# Fitting a minibinder to a helix and loops of a HIT domain

A glutamine on one of the target's helices was the focal point of this site, with the binder's strands gathered against it. An arginine lay one helical turn along, and nearby loops offered hydrogen bonds. The target was a HIT domain-containing protein, possibly just one domain of it, and the binder was a 67-residue minibinder.

Target sequence: MDCIFCREDGGDILWQDDTLRVVLADEHDYPGFCRVIWSQHVAEFSDLADAERDRMMRAVNAVERAMRRVLNPVKVNLASLGNQVPHVHWHVIPRFSNDAHFPLPIWAPRQRTVSEALLSQRRARATLLRDAVRGEIEQALA

Starting binder: NKLEEAEQKAKELVDNGFEVMAGLILLKDENTGEYYYEKILKKYNEDKGEYTVYIIQFFLTEEEAKQ

The two are predicted to dock like this:
Amino acid sequence: MDCIFCREDGGDILWQDDTLRVVLADEHDYPGFCRVIWSQHVAEFSDLADAERDRMMRAVNAVERAMRRVLNPVKVNLASLGNQVPHVHWHVIPRFSNDAHFPLPIWAPRQRTVSEALLSQRRARATLLRDAVRGEIEQALA
Amino acid sequence: NKLEEAEQKAKELVDNGFEVMAGLILLKDENTGEYYYEKILKKYNEDKGEYTVYIIQFFLTEEEAKQ
């Protein structure tokens, strides 16, 4: 199967178990951007069993809580999508009123350039995500 | 003053082996509307196998933020 999420991690792993993993996406404009990736190759969210969907959404919620605490964004965007990689995953994206696309989705045309000083500060904060995600997920999936 | 205190705290941490990860830049807390400066420092703790992190912040009054 030629699926990049089956062949590769999809980013720096922040947390993983048998069912799913949380990775830090390599998105220059969005330090702290995470994906929650289901471990098995399942194309659609509705193909998961009820308990599996519950588990995934508990993980997504835990990542959002960690992200809110660590980055203090004005909003967190949650998106499944999957047109390019049809393997169940959720994007968890920290949004700021001065980010590159606000108030538009990050896949829309860029609205502004964000300073490197601000991006560097957000990257530094994002280094705290591993411990925060672990704490939130272990509690949520216990 | 607040800036001098923050710089002195940062200097003490650097003298004790911490690395500056982000310098003092002006930020706005978008949930409270408050303006603040922040500096982030880290040091690897070999005994614990993890980083110790300090975040030094100081908040501005509305008058200070307008300057």

All structures and binding effects here were computed, not measured. A script made each mutant from the best design so far, called the reference.

## The strands facing target Q121

The first mutant carried A22->V, at a first-strand alanine that rested against that glutamine, target Q121. Predicted affinity increased greatly, and this became the reference. Valine touched the same residue, so its extra methyl groups probably filled the space beside the glutamine more completely.

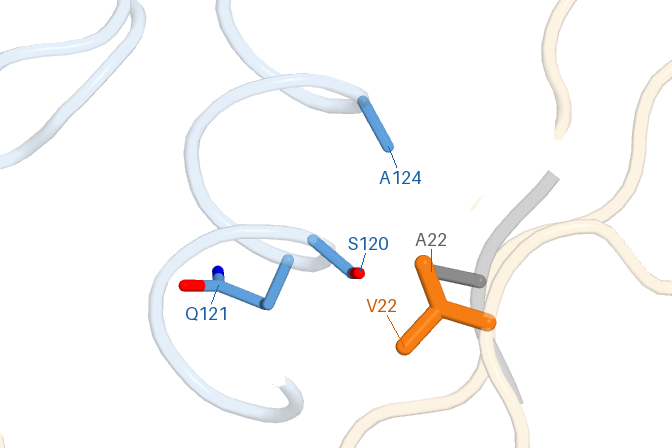
A22->V beside target S120, Q121 and A124, with the old side chain gray, the new one orange and target residues blue. Here and below, any dashes link polar atoms that lie close in one sampled model; only those that persist from model to model count as bonds in the text.

On the binder's second strand, L27->F replaced a leucine that also leaned on target Q121. The mutation was predicted to be strongly deleterious and was dropped. No reliable bound arrangement emerged, so it is only a guess that the rigid ring was too bulky.

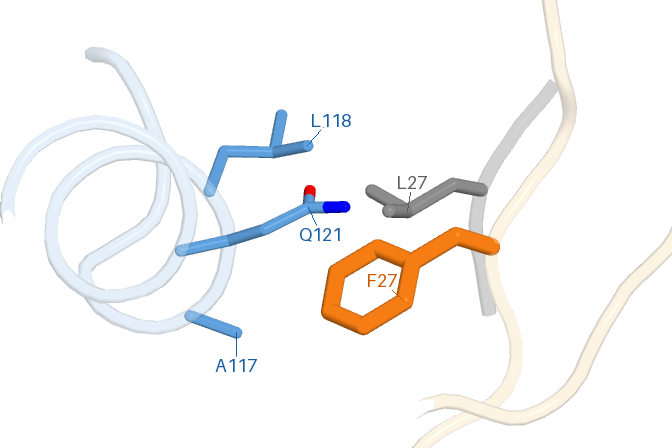
L27->F with target A117, L118 and Q121.

The next mutant changed the same leucine by L27->I and added G17->D, in a binder loop with no lasting target contact. Predicted binding was improved, and both mutations were kept. Isoleucine still lay against target Q121, while the aspartate found no steady partner. Beta-branched residues generally suit strands, which may have helped, but the two effects were not separated.

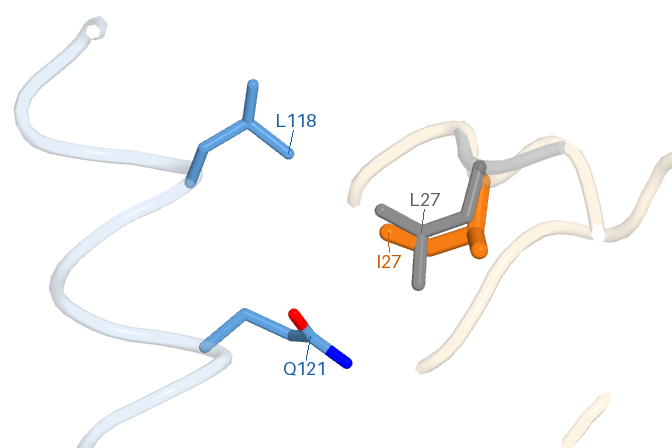
L27->I next to target L118 and Q121.

## The loop contacts and the neighboring sheet

E30->D shortened a binder loop residue that touched target V74 and S97 and hydrogen-bonded to the serine's backbone and side chain. With it came A10->R in the first helix and K39->V in the third strand, both without stable target contacts. Predicted affinity increased, and all three entered the reference. Aspartate preserved the glutamate's interactions, and the other two stayed out of steady contact. A less flexible acid or a better strand former could have contributed, though the contacts did not explain the gain.

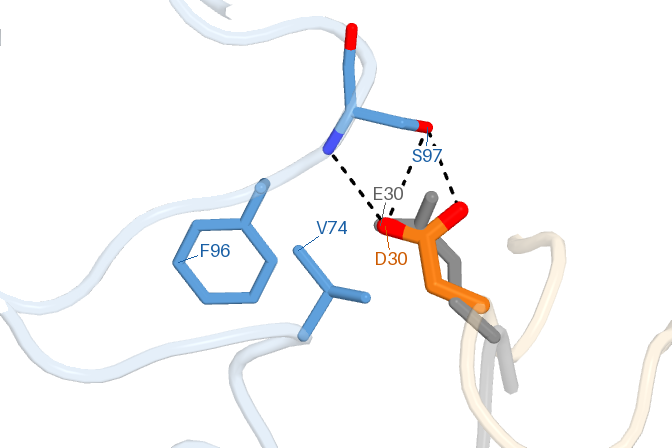
E30->D with target V74, F96 and S97.

That aspartate was then changed by D30->T, together with N31->Y and I25->L. Binder N31 had hydrogen-bonded to target N72 and the P73 backbone, while binder I25 had nestled against target A117, L118 and Q121. Predicted binding was sharply reduced, and the reference stood. The complex could not be modelled with confidence. Disturbed loop hydrogen bonds were a plausible cause, as was altered packing on the helix.

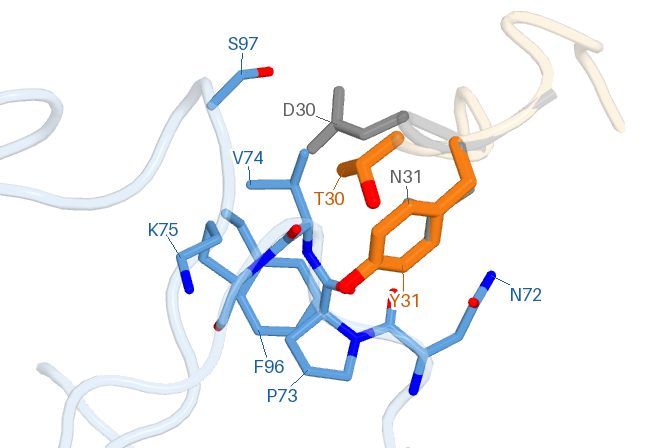
D30->T and N31->Y, overlaid on the reference pose, near target N72, P73, V74 and S97.

In the fourth strand, I55->S and Q57->E replaced an isoleucine that lay against target R125 and a glutamine that only grazed it. The pair was predicted to be highly deleterious and was discarded. The binder's placement became uncertain. Arginine has a hydrocarbon stem as well as a charged tip, and a nearby acid may not have made up for lost nonpolar contact.

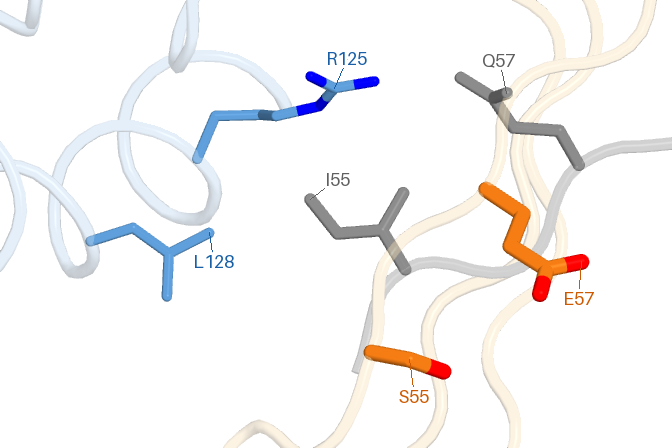
I55->S and Q57->E, placed on the reference pose, with target R125 and L128.

N31->S alone shortened the binder's link to target N72 and the P73 backbone. Predicted affinity decreased, so asparagine stayed. Serine made no persistent target contact, probably because its hydroxyl could not reach the groups that the longer amide had bonded to.

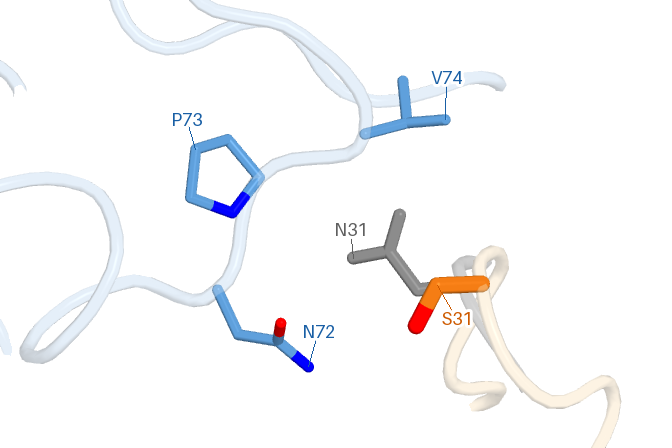
N31->S beside target N72, P73 and V74.

Another mutant combined N31->M at that loop position with E38->T and I55->F. Binder E38 had hydrogen-bonded to target Q121 and formed a salt bridge with target R125, the arginine that binder I55 touched. A large decrease in predicted affinity followed, and none was kept. There was no trustworthy pose to inspect, but methionine lacks the amide and threonine the charge, so both polar patches may have suffered.

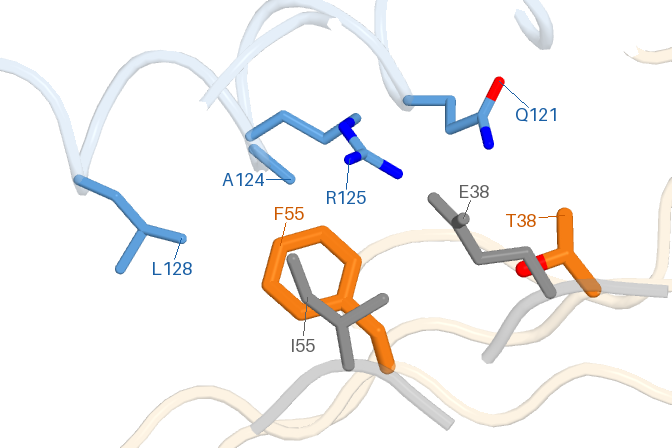
I55->F and E38->T with target Q121, A124, R125 and L128.

## The partners of target N72 and R125

D29->H replaced a second-strand aspartate that hydrogen-bonded to target N72. Predicted binding was greatly reduced, leaving the reference in place. Histidine still bonded to that residue, but binder N31 lost its bonds to target N72 and P73, suggesting that the ring disturbed the adjacent loop. That was probably only part of the cause, since N31->S had lost the same bonds at a smaller cost.

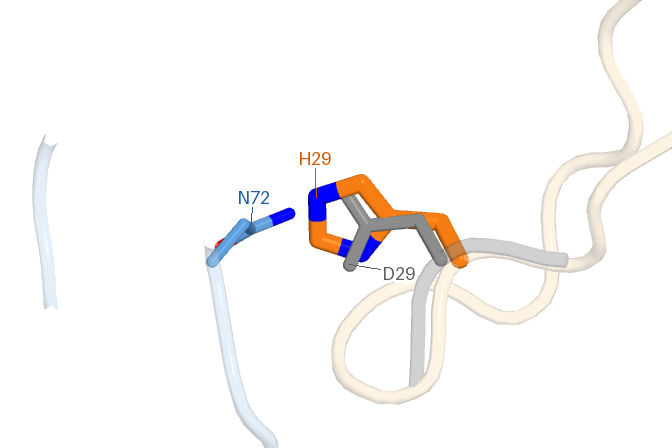
D29->H next to target N72.

D29->I changed the same aspartate, accompanied by V22->L at the valine touching target Q121 and I40->S at an isoleucine spanning target A124 and R125. This set was predicted to be severely deleterious and was not retained. No convincing complex was obtained. The loss of a hydrogen-bonding side chain, crowding by leucine or thinner packing by serine could each have mattered.

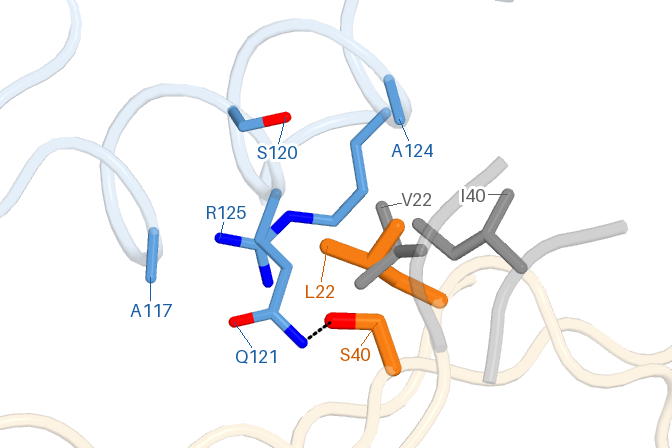
V22->L and I40->S along target A117, S120, Q121, A124 and R125.

E38->H singled out the binder glutamate that linked target Q121 and R125. Predicted affinity decreased steeply, and glutamate remained. The binding geometry was left unresolved. Histidine is mostly uncharged at neutral pH and cannot replace an acid in a salt bridge, an explanation that also fitted the mutant containing E38->T.

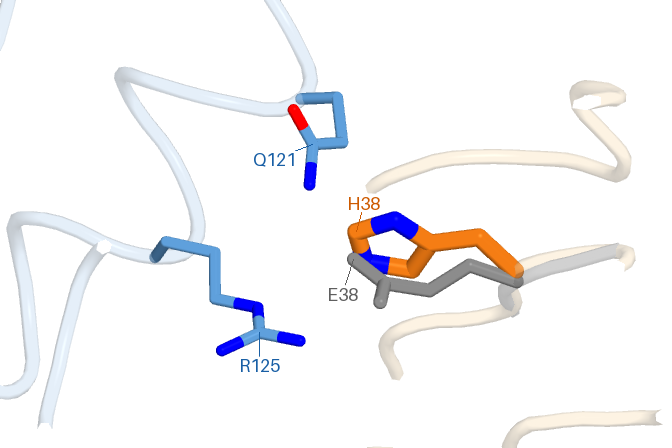
E38->H, superimposed on the reference pose, with target Q121 and R125.

Next came M21->L, N31->V and I55->E. In the reference, binder M21 rested on target A124, the asparagine bonded to target N72 and P73, and the isoleucine met target R125. Predicted binding was much reduced, and the mutant was set aside. It gave no dependable pose. Valine's side chain cannot hydrogen-bond, which offered one likely reason, although either of the other mutations could have added to the loss.

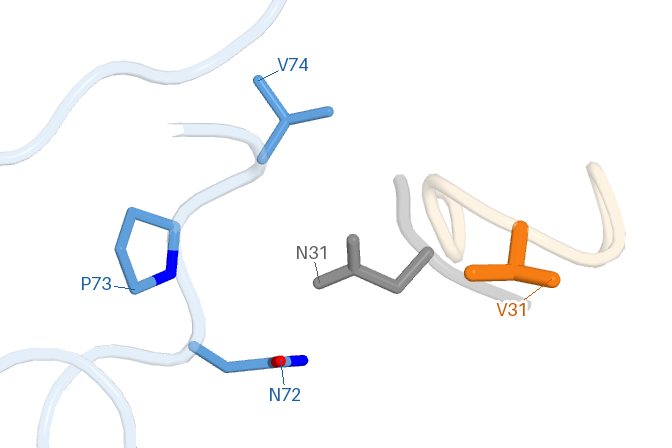
N31->V, overlaid on the reference pose, beside target N72, P73 and V74.

## The fourth-strand rim and the rest of the interface

Q57->D, at the glutamine that skimmed target R125, was combined with V22->N at the contact with target Q121 and N31->Q at the link to target N72 and P73. The combination was predicted to be deleterious and was not adopted. The aspartate gained a salt bridge to target R125, binder N22 still touched target Q121, and binder M21 reached target T127. However, binder Q31 kept only the backbone bond to target P73, and binder I25 lost contact with target Q121. The new interactions apparently did not offset what was given up.

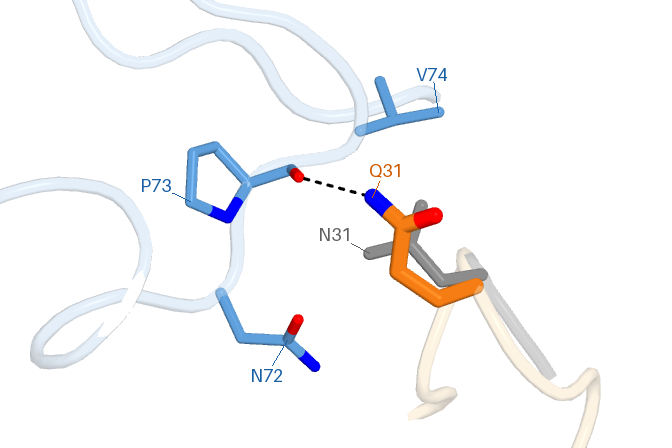
N31->Q with target N72, P73 and V74.

D30->N removed the charge from the binder residue bonded to target S97, while I55->E and Q57->E put acids at the positions that touched and brushed target R125. Predicted affinity decreased markedly, so the reference was unchanged. The binder could not be placed reliably. Neighboring glutamates may have repelled each other or sacrificed nonpolar packing, and the loop mutation's share was unknown.

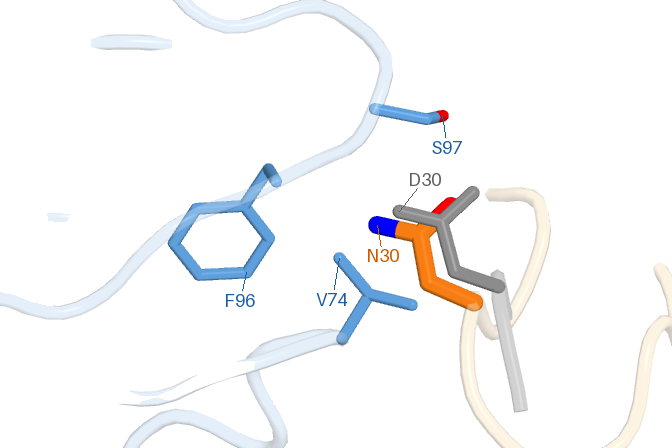
D30->N, placed on the reference pose, near target V74, F96 and S97.

I25->F and Q57->Y introduced aromatic rings, one for the isoleucine against target A117, L118 and Q121 and one for the glutamine at the fringe of target R125. Together they were predicted to be strongly deleterious, and neither was carried forward. Phenylalanine retained the same partners, and tyrosine both lay against and hydrogen-bonded to target R125. These contacts did not account for the result, though strain from the added bulk was possible.

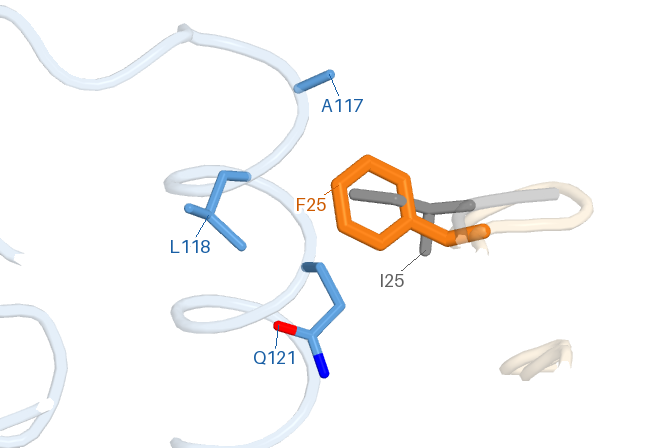
I25->F against target A117, L118 and Q121.

I40->E, V53->I and Q57->I altered the binder residues that, respectively, covered target A124 and R125, touched target L128 and lightly met target R125. Predicted binding was heavily reduced, and the reference held. No well-defined complex resulted. A charge at a nonpolar packing position was a reasonable suspect, but it was never tested alone.

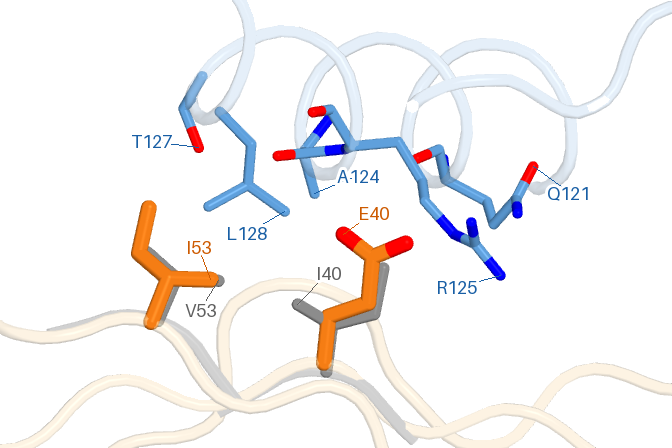
I40->E and V53->I, superimposed on the reference pose, with target Q121, A124, R125, T127 and L128.

## The whole interface

The best design was the fourth mutant, which had accumulated A10->R, G17->D, A22->V, L27->I, E30->D and K39->V. Its predicted binding was greatly improved over the start, and its interface was modelled with confidence.

Final binder: NKLEEAEQKRKELVDNDFEVMVGLILIKDDNTGEYYYEVILKKYNEDKGEYTVYIIQFFLTEEEAKQ

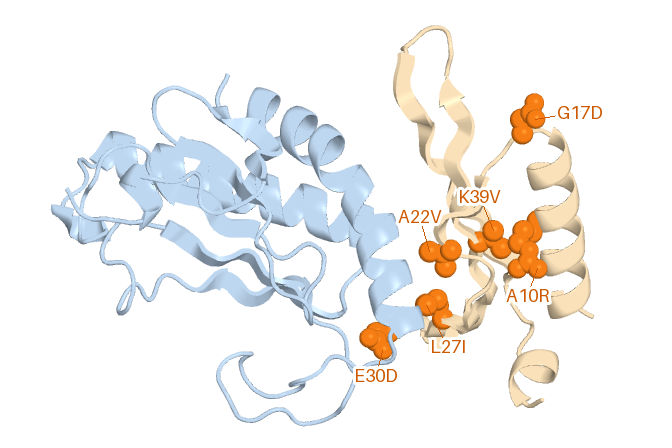
The final complex, with the target pale blue, the binder pale orange and side chains that differ from the start as orange spheres.

Against the target helix, the predictions favored a sheet of mostly beta-branched, nonpolar side chains. Binder V22, I25 and I27 surrounded target Q121, while binder M21, I40, V53 and I55 covered target A124, R125 and L128. Of these, only valine at 22 was shown to give a predicted gain by itself. The preferred polar residues on the binder were glutamate at 38 for target Q121 and R125, aspartate at 29 for target N72, an acid at 30 for target S97, and asparagine at 31 for target N72 and P73.

The predictions disfavored phenylalanine at binder position 27, histidine at 29 or 38, and serine at 31. With less certainty, because the mutations came in groups, they also argued against other replacements at 31, rings at 25 or 55, and polar residues at 40 or 55. No mutant altered at 57 improved predicted binding, even when it gained contacts with target R125. Overall, they favored compact aliphatic packing on the helix with the existing hydrogen bonds and salt bridge left intact.